The target was 6-pyruvoyl tetrahydrobiopterin synthase from Sulfolobales. The site consisted mostly of strands and neighbouring loops, with a little helix, and the binder was an 87-residue minibinder. Nothing here was measured: all structures and outcomes were computed predictions.

Target sequence: MKVKVGLEGFSFDSAHYTLSSEGNQQIHGHTYRVSIEVEGESIDENTGFVIDFDILKKIINDIVKDWDHKLIIPSEDLNQIYFKGPFKLDIKVIPYKYPTAEYIGLEIAKSIYEKLQKKYKITVKIYEGENNYAIIEYP

Starting binder: GINLKGRNLVVFIYRENGKKPIASKSVEVLSPKESDPSALTLRDRKTGEILRLPVTPEDIEQLKRINTLVVKSENFYYLLFLSPKGR

Structure prediction before any mutation:
Amino acid sequence: MKVKVGLEGFSFDSAHYTLSSEGNQQIHGHTYRVSIEVEGESIDENTGFVIDFDILKKIINDIVKDWDHKLIIPSEDLNQIYFKGPFKLDIKVIPYKYPTAEYIGLEIAKSIYEKLQKKYKITVKIYEGENNYAIIEYP
Amino acid sequence: GINLKGRNLVVFIYRENGKKPIASKSVEVLSPKESDPSALTLRDRKTGEILRLPVTPEDIEQLKRINTLVVKSENFYYLLFLSPKGR
Repeated sequence: MKVKVGLEGFSFDSAHYTLSSEGNQQIHGHTYRVSIEVEGESIDENTGFVIDFDILKKIINDIVKDWDHKLIIPSEDLNQIYFKGPFKLDIKVIPYKYPTAEYIGLEIAKSIYEKLQKKYKITVKIYEGENNYAIIEYP
Repeated sequence: GINLKGRNLVVFIYRENGKKPIASKSVEVLSPKESDPSALTLRDRKTGEILRLPVTPEDIEQLKRINTLVVKSENFYYLLFLSPKGR
């Protein structure tokens, strides 16, 4: 059997850049909204859960917090970016060439998958703006 | 030009002399309209709280042109990122 459980209502604020339309190639910001589904193959006989929602919520909150207040930069771009000013811009490094919603969602899905010891299929729905989203299933 | 009213920003907030942001906010621009750029008035999209930042016309033009602006107000720095309608 396949059983999905999900949590909604997570968000974080980040800055990034993309290669899309003019203007988006400059650093700019989004509030990302995230919903998560976890798919198990069974319901635990002792608890009646796929996974405890409180456990899942804590894991997702810890992961999402690490994206908040960050400029998202691909690792290959790190040596080409320099900031000067009275404060330090905090950076979230990703192992993908493009800091797009698709790759941000993928990295979040992988992070949850690893924290749940690779036991579950993870689906991440990530909104960029009010109406635009990507859905990532991992693995 | 771009009309900032109704646009969304992401704001990172730093204490004066702080090395890391202490907070961020998702905000909507309530003012200025293009014709009266005396202050940047922002509404927190989650809480409804109002944040009013002192800006110059040159600050507004920078935000429109390059999507970013730094504003100092009291004991804080506000690093503003304009949210485009695209990606």

Each candidate was built on, and compared with, the current lead, initially the starting binder. Edited positions always belong to the binder.

The first candidate was R87→L. This loop arginine formed salt bridges with target E102 and E128, and its backbone hydrogen-bonded to target H16, H28 and H30. Basically, the edit pushed predicted binding downward. No reliable pose emerged, probably because leucine cannot pair with the glutamates.

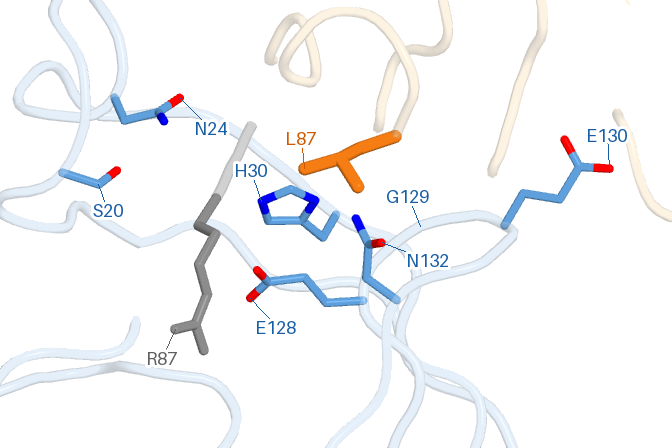
R87→L overlaid on the earlier pose near target H30, E128 and N132, with the old side chain gray, the new one orange and target residues blue. In every panel, a dashed line is a polar contact in that particular model; the description keeps to bonds found in a majority of the models.

Next came S24→A + V70→T, both on strands. The serine hydrogen-bonded to target D13 and H69, and the valine packed against target F87. The model expected binding to fall, and the binder's placement became uncertain. Losing a hydroxyl at a polar contact or adding one at a greasy contact could each have hurt.

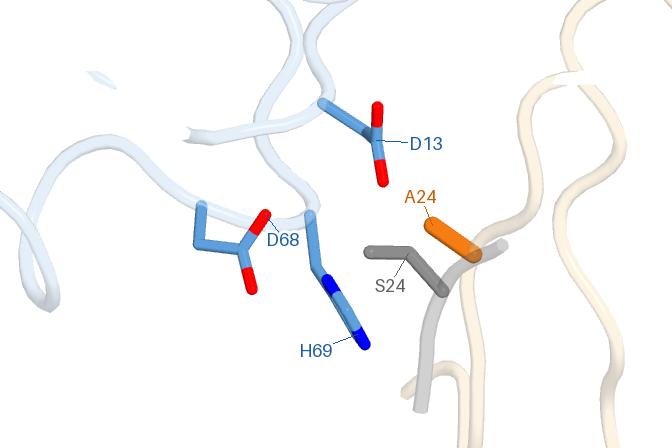
S24→A beside target D13, D68 and H69.

In S26→H + N67→Y + V70→F, the old residues had hydrogen-bonded to target T31, hydrogen-bonded to the target G23 backbone, and leaned on target F87, respectively. The predicted verdict was stabilizing, making this the current lead. Histidine kept the T31 bond, tyrosine met target Q26, and phenylalanine covered target P86 as well as F87, though binder V10 lost touch with target D13. The rings plausibly buried more surface, but none could be credited individually.

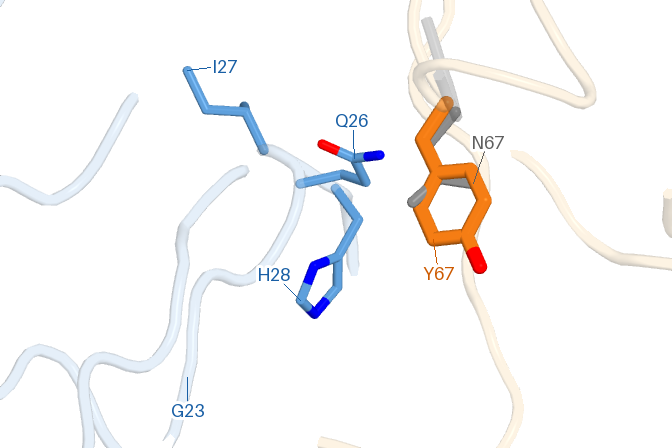
N67→Y among target G23, Q26, I27 and H28.

P84→K replaced a loop proline resting on target H28. It drove predicted binding sharply downward and left no trustworthy pose. Proline's rigidity may have held this loop in shape.

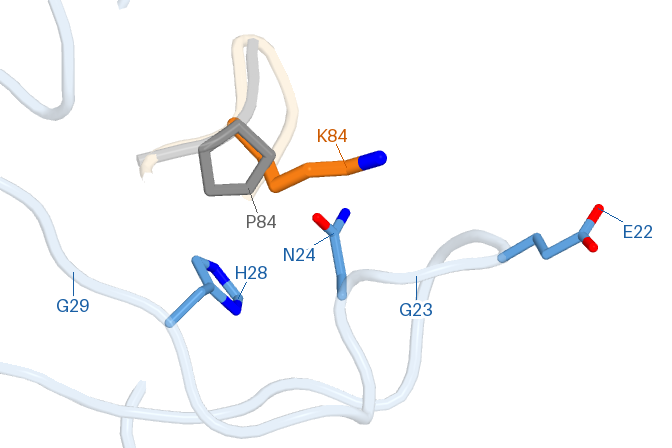
P84→K near target G23, N24 and H28.

Y14→S + K46→Q + F81→L changed a tyrosine that touched target F87 and bonded to the target K88 backbone, a lysine grazing target S11, and a phenylalanine seated against target A15, I27 and H28. The model expected weaker binding and could not place the binder with confidence. Leucine may have underfilled the phenylalanine's niche, though the other edits clouded that reading.

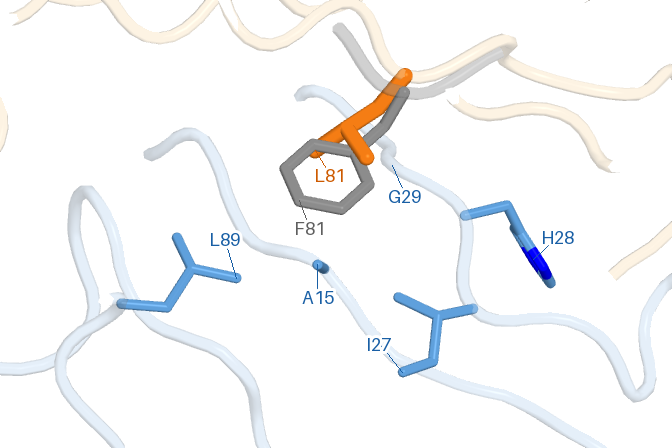
F81→L facing target A15, I27 and H28.

K46→D + S83→Y altered two loop residues, the lysine skimming target S11 and the serine hydrogen-bonded to the target G29 backbone. The prediction was strongly destabilizing, with no dependable pose. Tyrosine may have been too big for the serine's spot, or the charge reversal may have hurt.

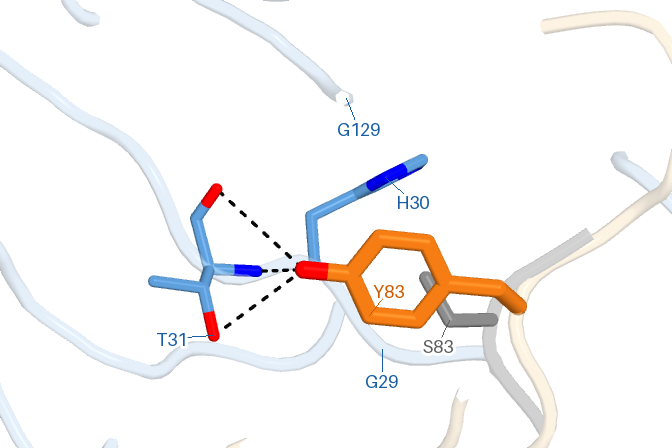
S83→Y beside target G29, H30 and T31.

With S24→Y + I66→L, the serine had bonded to target D13 and nestled against target H69, while the helical isoleucine only brushed target Q26 and I27. Predicted binding went far downward, and the pose was unresolved. Crowding by tyrosine seemed the likelier cause, given the isoleucine's marginal contact.

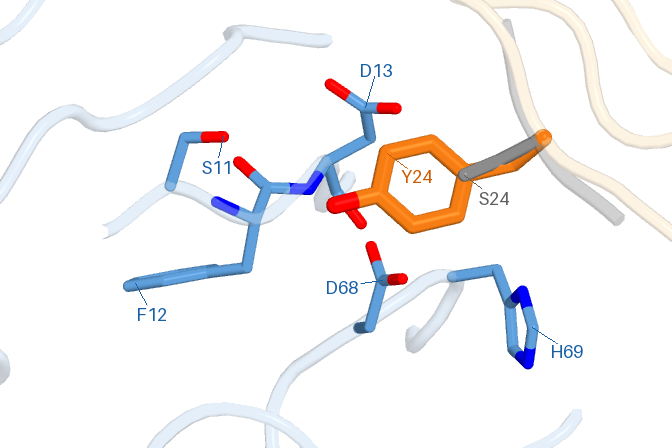
S24→Y overlaid on the earlier pose near target D13, D68 and H69.

K19→M + P21→N involved a loop where the lysine hardly reached target K88 and the proline lay against target H69 and D90. The model expected binding to drop and offered no convincing pose. Removing proline could have cost both packing and loop stiffness, although its effect was not isolated.

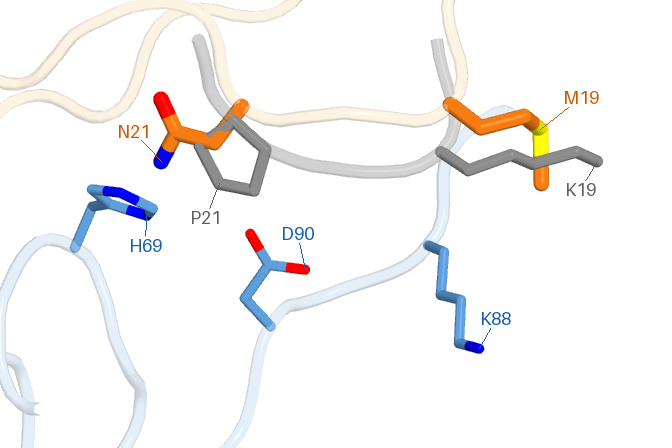
K19→M + P21→N near target H69, K88 and D90.

F12→I + L82→M changed two strand residues. The ring packed against target S14, H69 and K70, and the leucine shared a backbone hydrogen bond with target G29. The computed verdict was heavily destabilizing, and no firm pose was found. Isoleucine may have covered the ring's patch poorly, or methionine may have disturbed the strand pairing.

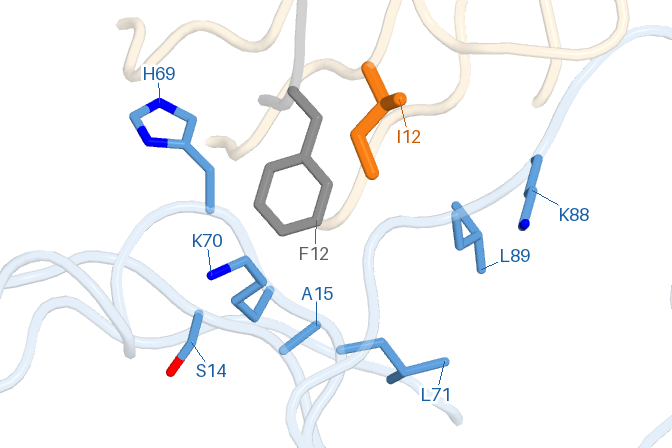
F12→I among target S14, A15, H69 and K70.

H26→G removed the side chain that packed on and hydrogen-bonded to target T31. Basically, it pushed predicted binding upward, and this candidate became the current lead. Glycine scarcely touched target D13 and T31, but binder R45 now bonded to T31. Clearing the ring perhaps made room for another partner.

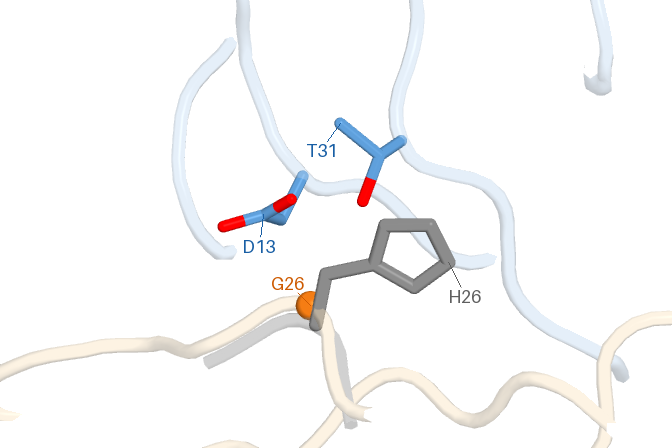
H26→G next to target D13 and T31.

Y14→T shortened a strand residue that lay against target F87 and K88 and bonded to the latter's backbone. The model expected binding to rise, so the edit was carried forward. Threonine only grazed target K88, but binder K20 gained a salt bridge with target D90, and binder P21 reached target L89. A smaller, strand-friendly residue may have let the neighbouring loop settle closer.

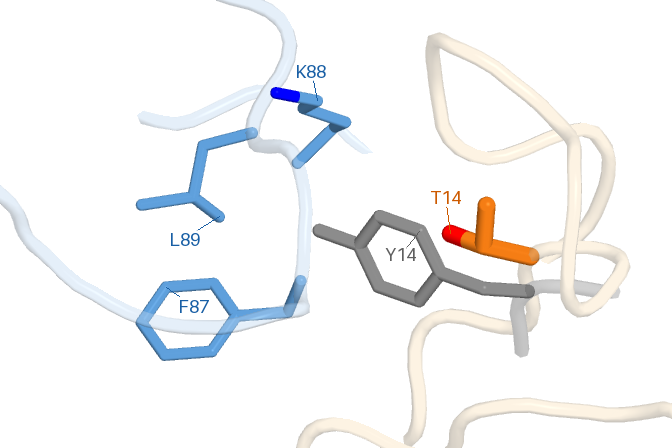
Y14→T beside target F87, K88 and L89.

In K19→D + P32→V, the lysine had been just within reach of target K88, and the proline had no lasting target contact. The predicted verdict was stabilizing, and both edits joined the current lead. The contacts stayed the same and explained little. Aspartate may have suited the positive K88, or valine may have favored the binder's own strand.

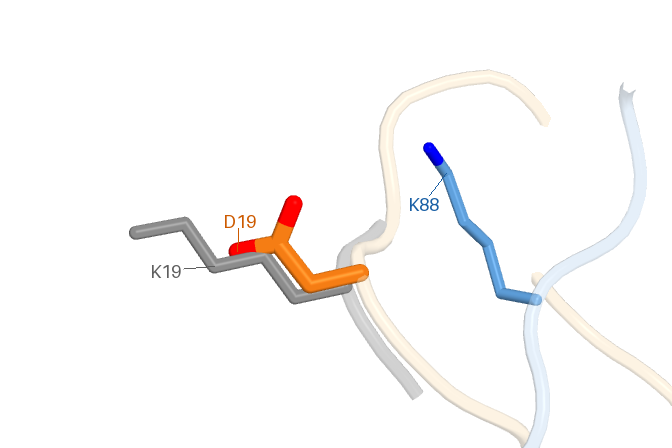
K19→D near target K88.

P84→K was then tried in this background, where the proline still sat on target H28. It sent predicted binding steeply downward. Lysine touched target G23 and H28, and hydrogen bonds appeared elsewhere, but binder F12, T14 and K20 lost packing against target A15, K88 and D90, respectively. A looser loop may have shifted the whole binder.

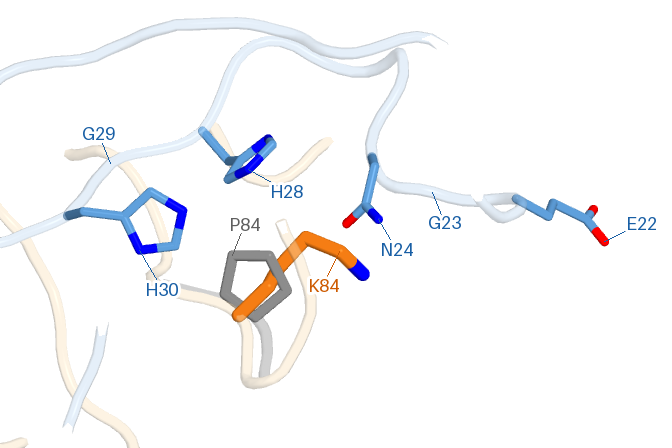
P84→K near target G23, N24 and H28.

I66→Y + P84→K combined that proline replacement with an edit to the isoleucine at the fringe of target Q26 and I27. The model expected binding to fall. Tyrosine stayed peripheral and lysine kept the target H28 contact, but binder R87 lost its backbone bond to target H30, again suggesting a disturbed loop.

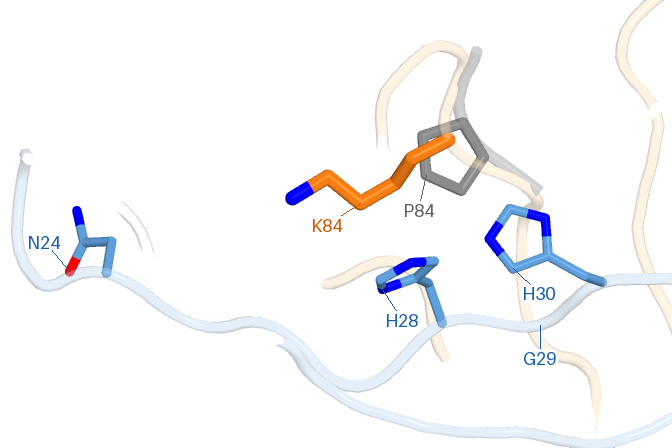
P84→K beside target H28, G29 and H30.

L82→V changed the residue whose backbone paired with target G29. It was predicted to be severely destabilizing. The hydrogen bond survived, so the contacts did not account for the result. Leucine may have mattered for the binder's own packing.

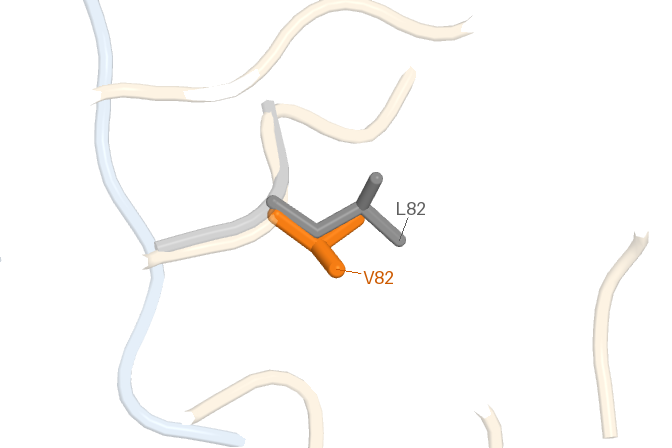
L82→V, with no target residue close enough to be drawn.

P84→K + R87→L replaced both the proline on target H28 and the arginine bridging target E102 and E128. Together they pushed predicted binding downward. Lysine moved to target N24, while leucine touched target H30 and N132 without the arginine's polar bonds. Those losses probably hurt, though it was unclear why the drop was milder than with P84→K alone.

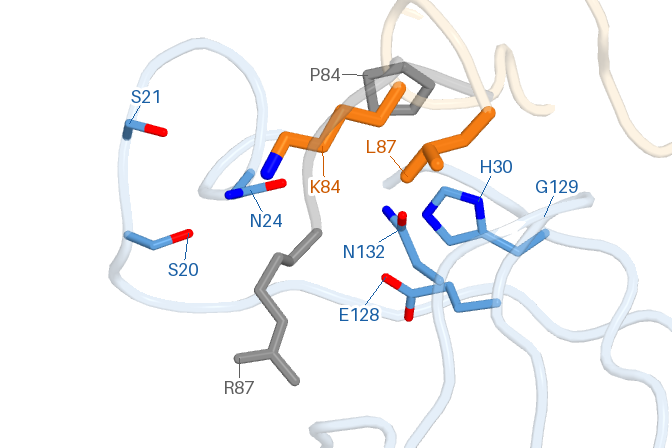
P84→K + R87→L near target N24, H30 and E128, with the old binder overlaid on the new pose.

R87→L was also tried alone on the current lead, where the arginine held both target glutamates and its backbone bonded to target H16, N24, H28 and H30. The model expected binding to weaken. Leucine packed against target H30, G129 and N132, and distant contacts were both gained and lost. Nonpolar packing apparently could not replace the charge pairing.

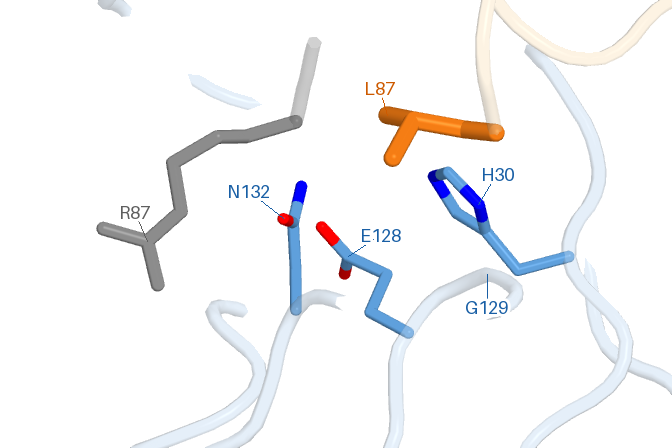
R87→L near target H30, E128, G129 and N132, with the old binder overlaid on the new pose.

F70→Y added a hydroxyl to the ring covering target P86 and F87. The predicted verdict was roughly neutral, and the current lead stayed. Tyrosine kept the packing and bonded to the target P86 backbone, a gain perhaps offset by stripping water from the hydroxyl.

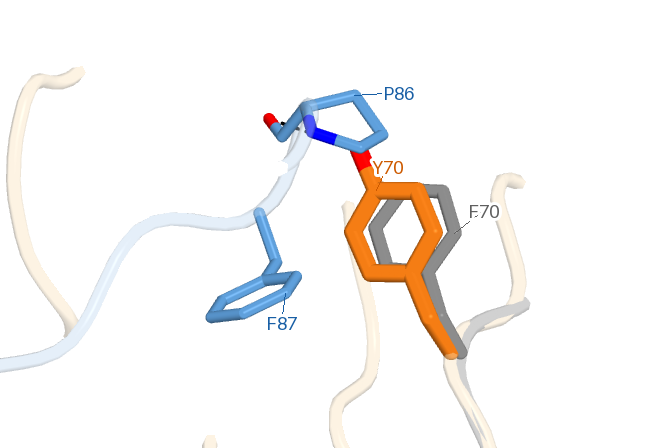
F70→Y against target P86 and F87.

A39→S + R87→L paired an edit at a strand alanine lacking steady target contact with removal of the salt-bridging arginine. Basically, predicted binding went downward. Serine likewise made no steady contact, and leucine touched target H30 and N132, so the missing salt bridges were again the likely cause.

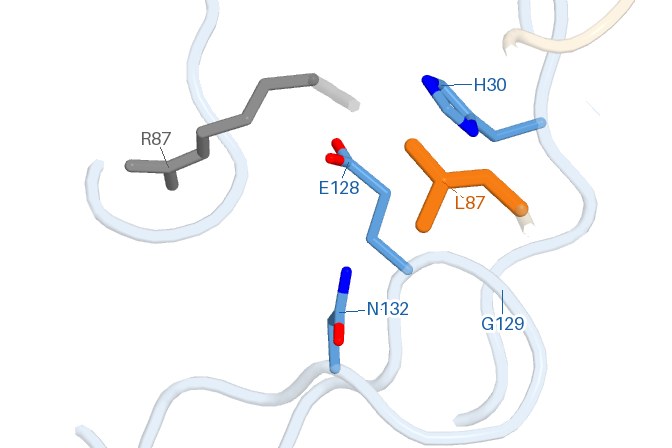
R87→L near target H30, E128 and N132, with the old binder overlaid on the new pose.

The best design overall was the candidate that added K19→D + P32→V. Relative to the start, it carried Y14→T + K19→D + S26→G + P32→V + N67→Y + V70→F, with far better predicted binding and a confidently modelled interface.

Final binder: GINLKGRNLVVFITRENGDKPIASKGVEVLSVKESDPSALTLRDRKTGEILRLPVTPEDIEQLKRIYTLFVKSENFYYLLFLSPKGR

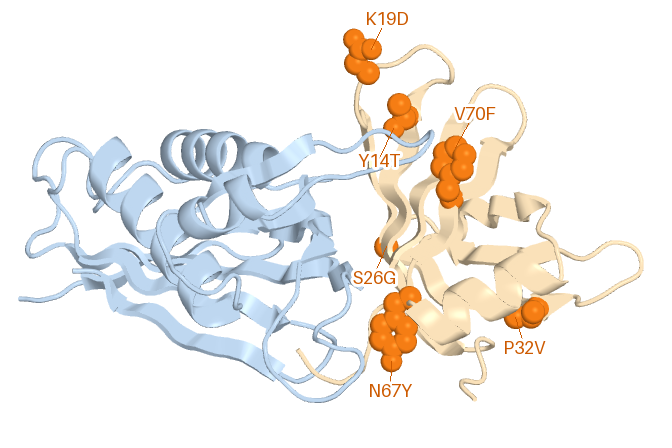
The final complex, with the target pale blue, the binder pale orange and side chains that differ from the start as orange spheres.

For this target, the predictions favored a strand and loop anchored around target H28–H30: binder L82 and S83 bonding to target G29, a rigid proline at binder 84, and arginine at binder 87 for target E102 and E128. They also favored an aromatic ring at binder 70 over target P86 and F87, with phenylalanine and tyrosine about equal, and small residues at binder 14 and 26. The latter left binder K20 paired with target D90 and binder R45 with target T31.

Support was less direct, coming only from combined edits, for keeping binder F12 on target H69 and K70, F81 on target A15 and I27, P21 on target H69, and a small polar S24 at target D13. The same caveat applied to adding binder D19, V32 and Y67. The clearest things to avoid in the predictions were lysine at binder 84, valine at 82 and leucine at 87, with bulky residues at 24 and 83 also suspect.